Designing a minibinder against a DUF7665 domain-containing protein from Xanthomonadales

Target sequence: MASLDQQAFEADVNSGAFLNGSLSGRWGLLDSLSWPHALIWVRAGDGSRVVLRFELSNYPRTAPTAQPWDPASNAPLSPALWPRGEARVSAAFNPNWNASALYIPCDRVAIQGHEVWRHQHPSMLWDPAVGIHRYVRVVSDLLGSPDYACAQ

Starting binder sequence: MNEDLKKYSFEGLSEDETAEKMDEAVKEYRKLPKEKLEELLANVEEFQKKNPKKNPKSTKTLIFSLEHVLKE

Folding the sequences together gives this model.
Amino acid sequence: MASLDQQAFEADVNSGAFLNGSLSGRWGLLDSLSWPHALIWVRAGDGSRVVLRFELSNYPRTAPTAQPWDPASNAPLSPALWPRGEARVSAAFNPNWNASALYIPCDRVAIQGHEVWRHQHPSMLWDPAVGIHRYVRVVSDLLGSPDYACAQ
Amino acid sequence: MNEDLKKYSFEGLSEDETAEKMDEAVKEYRKLPKEKLEELLANVEEFQKKNPKKNPKSTKTLIFSLEHVLKE
Repeated sequence: MASLDQQAFEADVNSGAFLNGSLSGRWGLLDSLSWPHALIWVRAGDGSRVVLRFELSNYPRTAPTAQPWDPASNAPLSPALWPRGEARVSAAFNPNWNASALYIPCDRVAIQGHEVWRHQHPSMLWDPAVGIHRYVRVVSDLLGSPDYACAQ
Repeated sequence: MNEDLKKYSFEGLSEDETAEKMDEAVKEYRKLPKEKLEELLANVEEFQKKNPKKNPKSTKTLIFSLEHVLKE
């Protein structure tokens, strides 16, 4: 039987908010769930899929962290292949800062030391009541924004 | 008109309203046996084939939701 944390995650990816994004082609859960990790693809503005591996320990109490992932080799995506862009996109997808996290307010690693973001970006903060949909929507908004260029 | 299309209309809804109503529909579908779900799916698909331009968001959304629940 799956843990309570895993059951909460499964409920969230089967909720209308997450399913509506999948219906619209904006994101989707890959079938390779291996708790506490999950793979979710997010469609970028050029039509490509950016696959993220989420680390979900203590879900949903604790924010997840995510990194770009190569599902074919089941390994971290080479930094040379990370999403590229200007401003917010290059800041968020920054392997020189941390190759195992995204620099965004809803990320467990990134929020450390950035408590001012709790006042500056309240709608981007992790919210256990919203769950994984919050994180995925933040990423979807970045990758669909004018700041996004492409993943090469 | 198909009974589920009367009960669950998604036409003209915002993204948030669509997600909320989709959540309601999926919760109710989870209570039904697979045979009933298969019947409902076939009925929405038949309506879509006979009326391809009527209720396009609603038929697409209900087919997706029913197929999702059937795979659970």

All structures and binding outcomes described here were computed rather than measured.

Trial 1 put lysine in place of the binder's Asp23, and predicted affinity fell sharply against the starting design, the initial reference. Asp23, in helix 2, had rested against the target's Gly16 and hydrogen-bonded to its backbone. The variant could not be placed reliably, perhaps because a long, positive side chain cannot accept that bond.

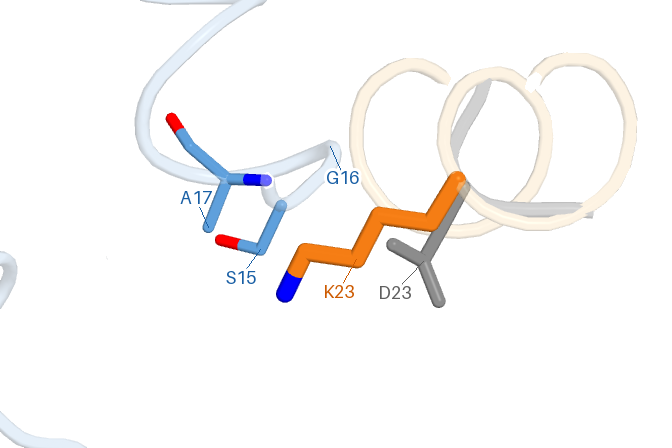
Lysine in place of Asp23, overlaid on the reference pose near the target's Ser15, Gly16 and Ala17, with the old side chain gray, the new orange and target residues blue. The close-ups each come from a single predicted structure, whose polar contacts are dashed; the text follows the consensus of the predictions, so the two can differ.

Trial 2 combined serine in place of Ala19 with aspartate in place of Asn43, which appeared beneficial to predicted binding. Serine kept alanine's contact with the target's Ala17 and added a hydrogen bond to its Asn20. Position 43, in helix 3, made no lasting contact either way, so the new hydroxyl was the likelier, though unproven, cause. Both edits entered the reference.

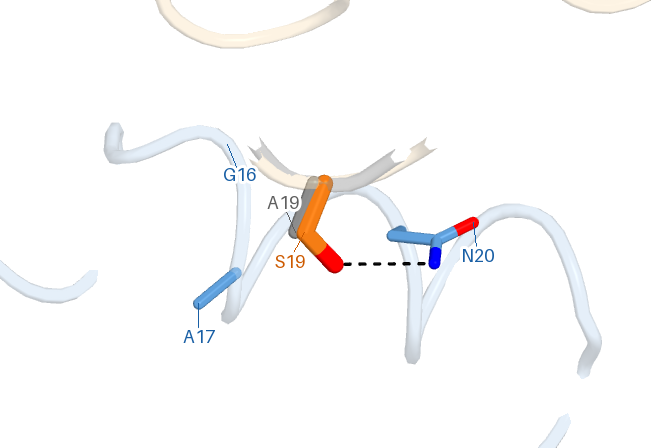
Serine in place of Ala19, beside the target's Gly16, Ala17 and Asn20.

Trial 3 put valine in place of Thr18 and asparagine in place of Asp23. The expected effect on affinity was detrimental, and the reference stood. Valine still touched the target's Asn20, and asparagine kept the hydrogen bond to its Gly16. The contacts did not explain the loss, though the missing hydroxyl or negative charge may have mattered.

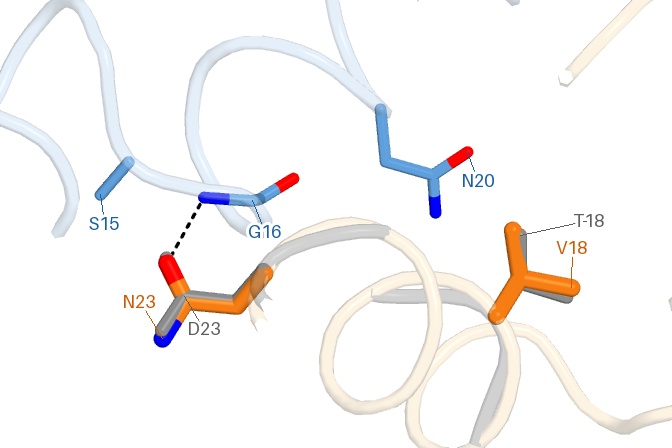
Valine in place of Thr18 and asparagine in place of Asp23, with the target's Ser15, Gly16 and Asn20.

Trial 4 paired lysine in place of Ser19 with tyrosine in place of Phe64. For predicted binding this was very harmful, and neither edit was kept. Ser19 had fitted against the target's Ala17 and Asn20, and Phe64, in helix 4, against its Leu19, Ser22 and Leu23. No dependable binding arrangement emerged. Lysine's bulk or tyrosine's hydroxyl on a largely nonpolar patch could have been responsible.

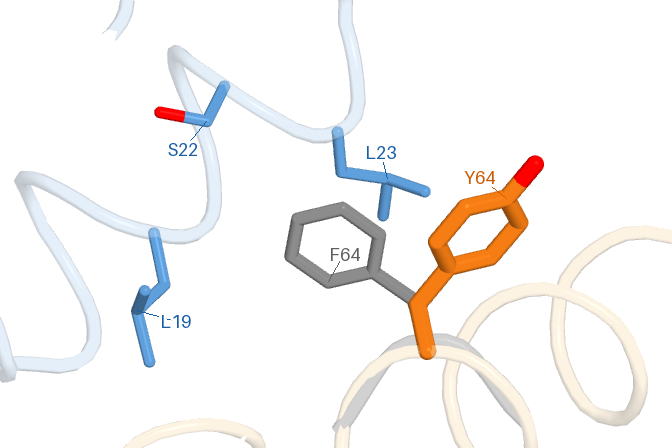
Tyrosine in place of Phe64, overlaid on the reference pose near the target's Leu19, Ser22 and Leu23.

Trial 5 put aspartate in place of Glu15 and histidine in place of Asp23. The binder ended up binding far worse in the model, and the reference stayed. Glu15, in helix 2, had formed a salt bridge with the target's Arg26 and a backbone hydrogen bond with its Asn20, while Asp23 had held its Gly16. The variant's position was too uncertain to show which edit mattered.

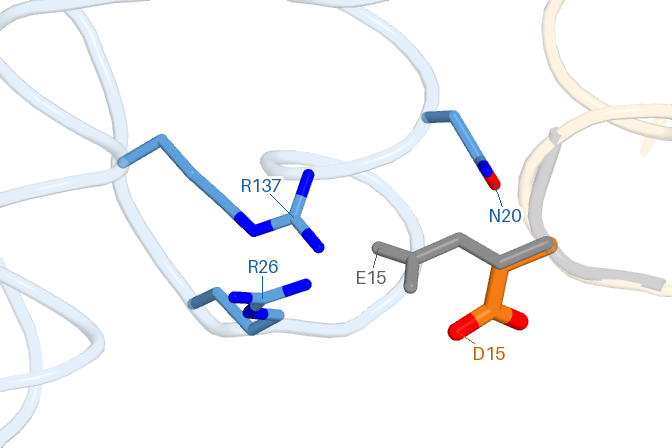
Aspartate in place of Glu15, overlaid on the reference pose near the target's Asn20, Arg26 and Arg137.

Trial 6 combined histidine in place of Asp23 with leucine in place of Lys60, rendering the binder much less potent in predicted binding. Neither edit was retained, and again no reliable placement was found. Lys60, in helix 4, had leaned on the target's Leu23. Histidine, shared with the previous trial, was the stronger suspect, since its ring might crowd the target's Gly16.

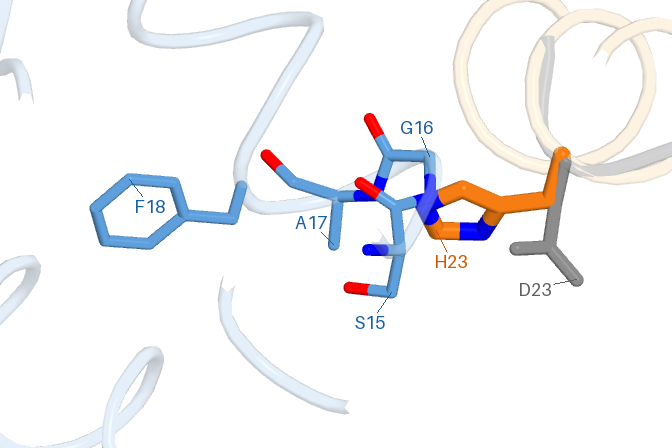
Histidine in place of Asp23, overlaid on the reference pose near the target's Ser15, Gly16, Ala17 and Phe18.

Trial 7 tested aspartate in place of Glu15 alone, and predicted affinity increased. The shorter acid preserved the salt bridge to the target's Arg26 and the backbone bond with its Asn20, and gained a further hydrogen bond to Asn20. Its reach apparently suited both partners, which also implicated histidine in trial 5. This variant became the reference.

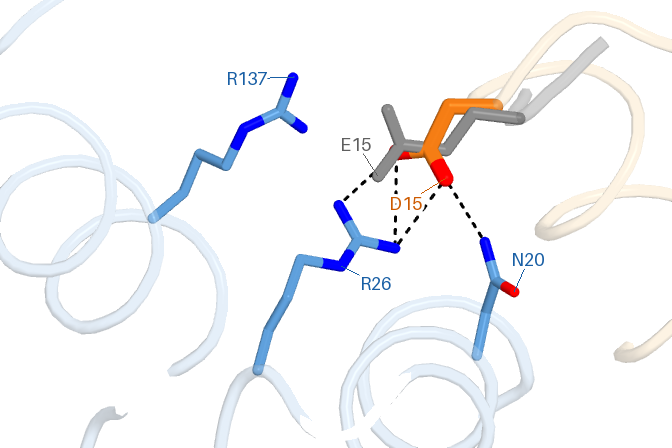
Aspartate in place of Glu15, with the target's Asn20, Arg26 and Arg137.

Trial 8, aspartate in place of Asn51, appeared inconsequential for predicted binding and was not adopted. Neither side chain at this loop position engaged the target consistently, so the added charge presumably had no partner.

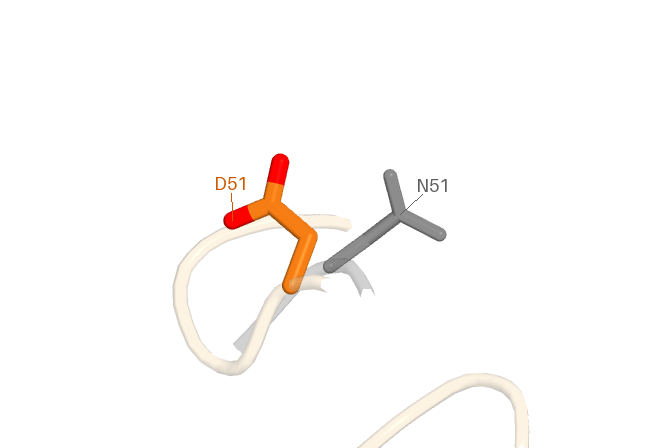
Aspartate in place of Asn51, with no target residue near enough to draw.

Trial 9 put alanine in place of Thr18 and asparagine in place of Asp23. The expected effect on affinity was strongly detrimental, so both were dropped. Asparagine again bonded to the target's Gly16, but alanine only grazed its Asn20. The binder's Asp15 also lost its backbone bond with Asn20, and its Met22 lost touch with the target's Leu23. Compared with trial 3, this suggested that position 18 needs some bulk, although the references differed.

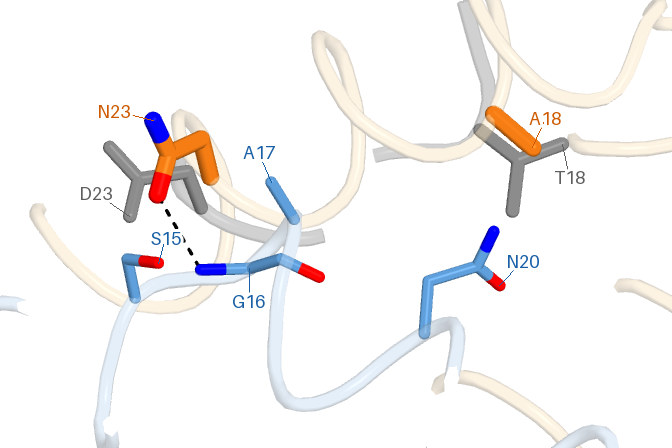
Alanine in place of Thr18 and asparagine in place of Asp23, with the target's Ser15, Gly16, Ala17 and Asn20.

Trial 10 paired isoleucine in place of Met22 with alanine in place of Thr61. For predicted binding this made little difference, and the reference remained. In helix 2, isoleucine kept methionine's contacts with the target's Leu19 and Asn20 but traded its Leu23 for Gly16. In helix 4, alanine scarcely reached the Leu23 that threonine had touched. Gains and losses may have balanced.

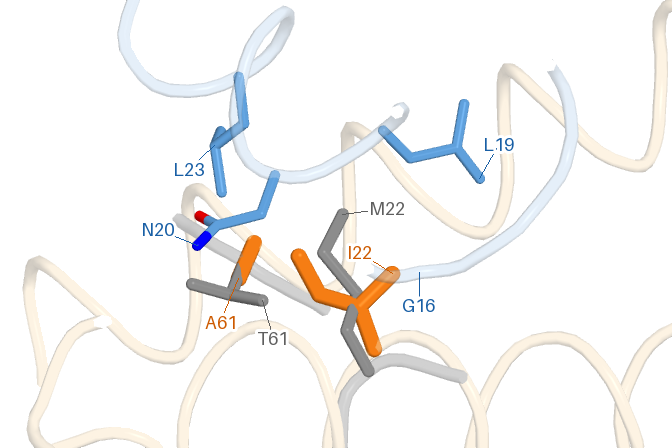
Isoleucine in place of Met22 and alanine in place of Thr61, with the target's Gly16, Leu19, Asn20 and Leu23.

Trial 11 put lysine in place of Val26 and valine in place of Thr61. The binder ended up far weaker in the model, without a trustworthy placement, and both edits were discarded. Val26, in helix 2, had brushed the target's Asn14 and Leu19, and Thr61 had met its Leu23. A charge beside a leucine seemed more disruptive than valine's similar shape at 61, but neither edit was isolated.

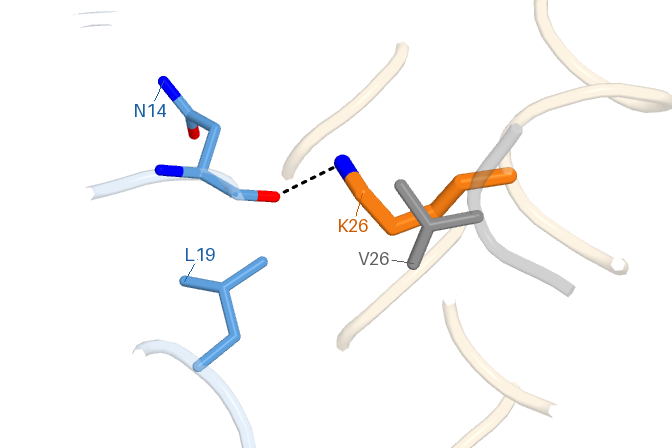
Lysine in place of Val26, near the target's Asn14 and Leu19.

Trial 12 combined leucine in place of Val26 with lysine in place of Glu67, rendering the binder more potent in predicted binding. Leucine settled against the target's Leu19, which valine had hardly reached, while position 67 made no persistent contact before or after. Better hydrophobic contact plausibly outweighed the binder's Met22 leaving the target's Leu23 and its Asp23 no longer pressing against the target's Gly16, though the charge reversal may have contributed. Both edits joined the reference.

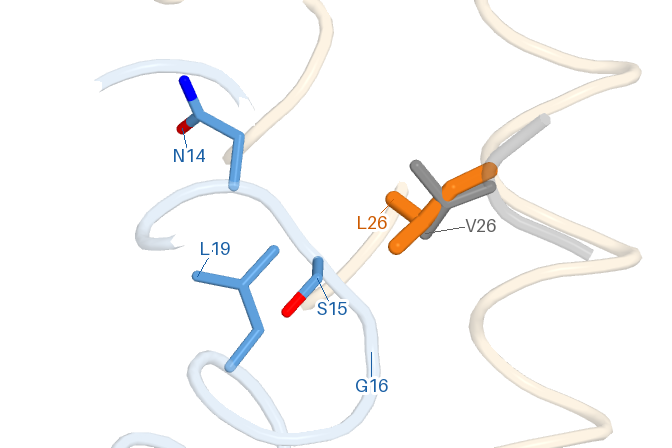
Leucine in place of Val26, with the target's Asn14, Ser15, Gly16 and Leu19.

Trial 13 put isoleucine in place of Phe64, and predicted affinity dropped steeply, leaving the reference unchanged. The ring had spanned the target's Leu19, Ser22 and Leu23, whereas isoleucine reached only Leu23. Hydrophobicity alone was apparently not enough.

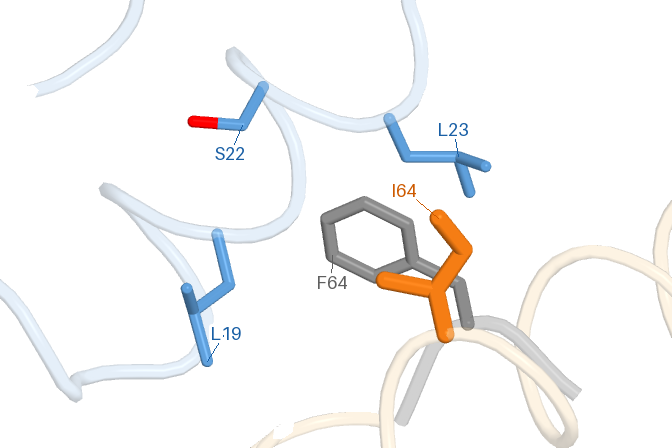
Isoleucine in place of Phe64, with the target's Leu19, Ser22 and Leu23.

Trial 14, threonine in place of Met22, appeared highly detrimental to predicted binding and was set aside. Threonine touched the target's Gly16 and hydrogen-bonded to its Asn20, but gave up its Leu19. The binder's Asp15 and Thr18 also lost their hold on Asn20. The new bond seemingly could not repay those losses.

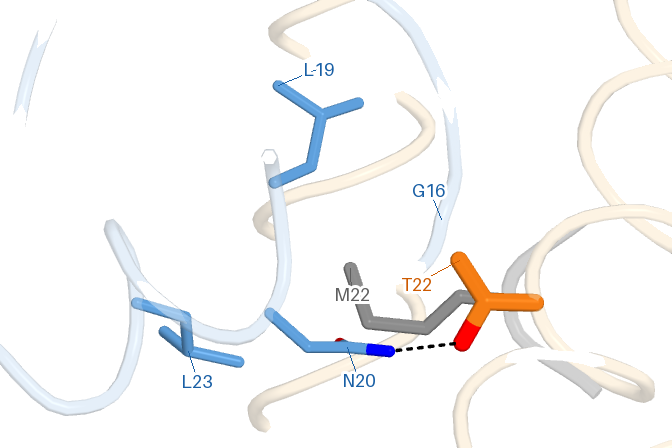
Threonine in place of Met22, with the target's Gly16, Leu19, Asn20 and Leu23.

Trial 15 put glutamate in place of Asp16, with no appreciable effect on affinity expected, and the reference stood. The edit preserved the charge at a helix 2 position where neither residue had a stable target partner.

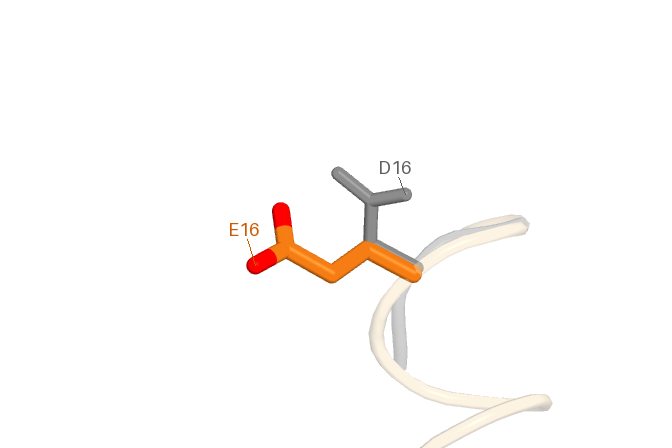
Glutamate in place of Asp16, with no target residue near enough to draw.

Trial 16 put threonine in place of Phe64. For predicted binding this was severely harmful, and it was not kept. Like isoleucine, threonine touched the target's Leu23 but left its Leu19 and Ser22 behind, again suggesting that the ring's breadth mattered.

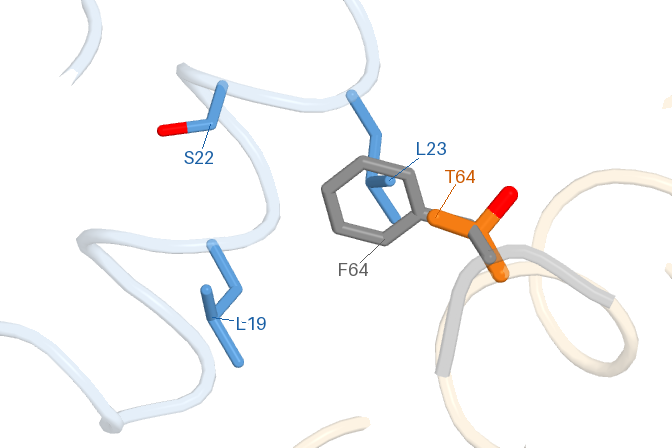
Threonine in place of Phe64, with the target's Leu19, Ser22 and Leu23.

The best design came from trial 12 and carried Asp15, Ser19, Leu26, Asp43 and Lys67. It had a confidently modelled interface and was predicted to bind far better than the start.

Final binder sequence: MNEDLKKYSFEGLSDDETSEKMDEALKEYRKLPKEKLEELLADVEEFQKKNPKKNPKSTKTLIFSLKHVLKE

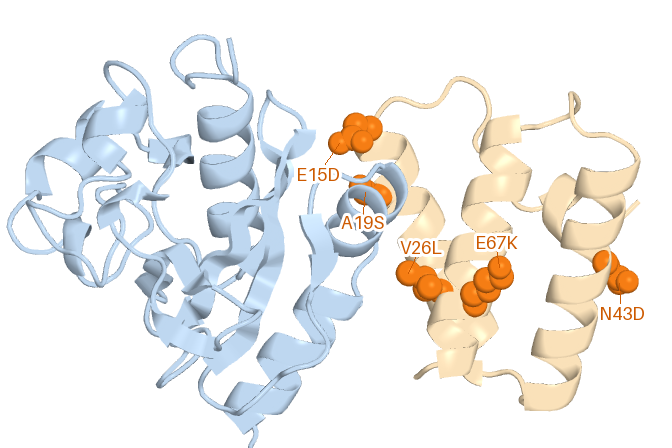
The final complex, with the target pale blue, the binder pale orange and side chains that differ from the start as orange spheres.

Against this target, the predictions favored nonpolar cover of its Leu19 and Leu23, flanked by short polar side chains. On the binder, that meant phenylalanine at 64, leucine at 26 and a sizeable hydrophobic residue at 22, either methionine or perhaps isoleucine. They favored Asp15, Thr18 and Ser19 around the target's Asn20, with Asp15 also pairing with its Arg26, and aspartate at 23 for the backbone of its Gly16. The binder's Arg30 and His68, never edited, hydrogen-bonded to the target's Asn14, while its Lys60 and Thr61, never edited alone, touched the target's Leu23.

The clearest things to avoid, by prediction, were smaller branched residues at binder position 64, threonine at 22, and lysine or probably histidine at 23. Asparagine at 23, valine or alanine at 18, lysine at 19 or 26, leucine at 60, valine at 61 and tyrosine at 64 occurred only in unfavorable pairs, so the case against each was less certain.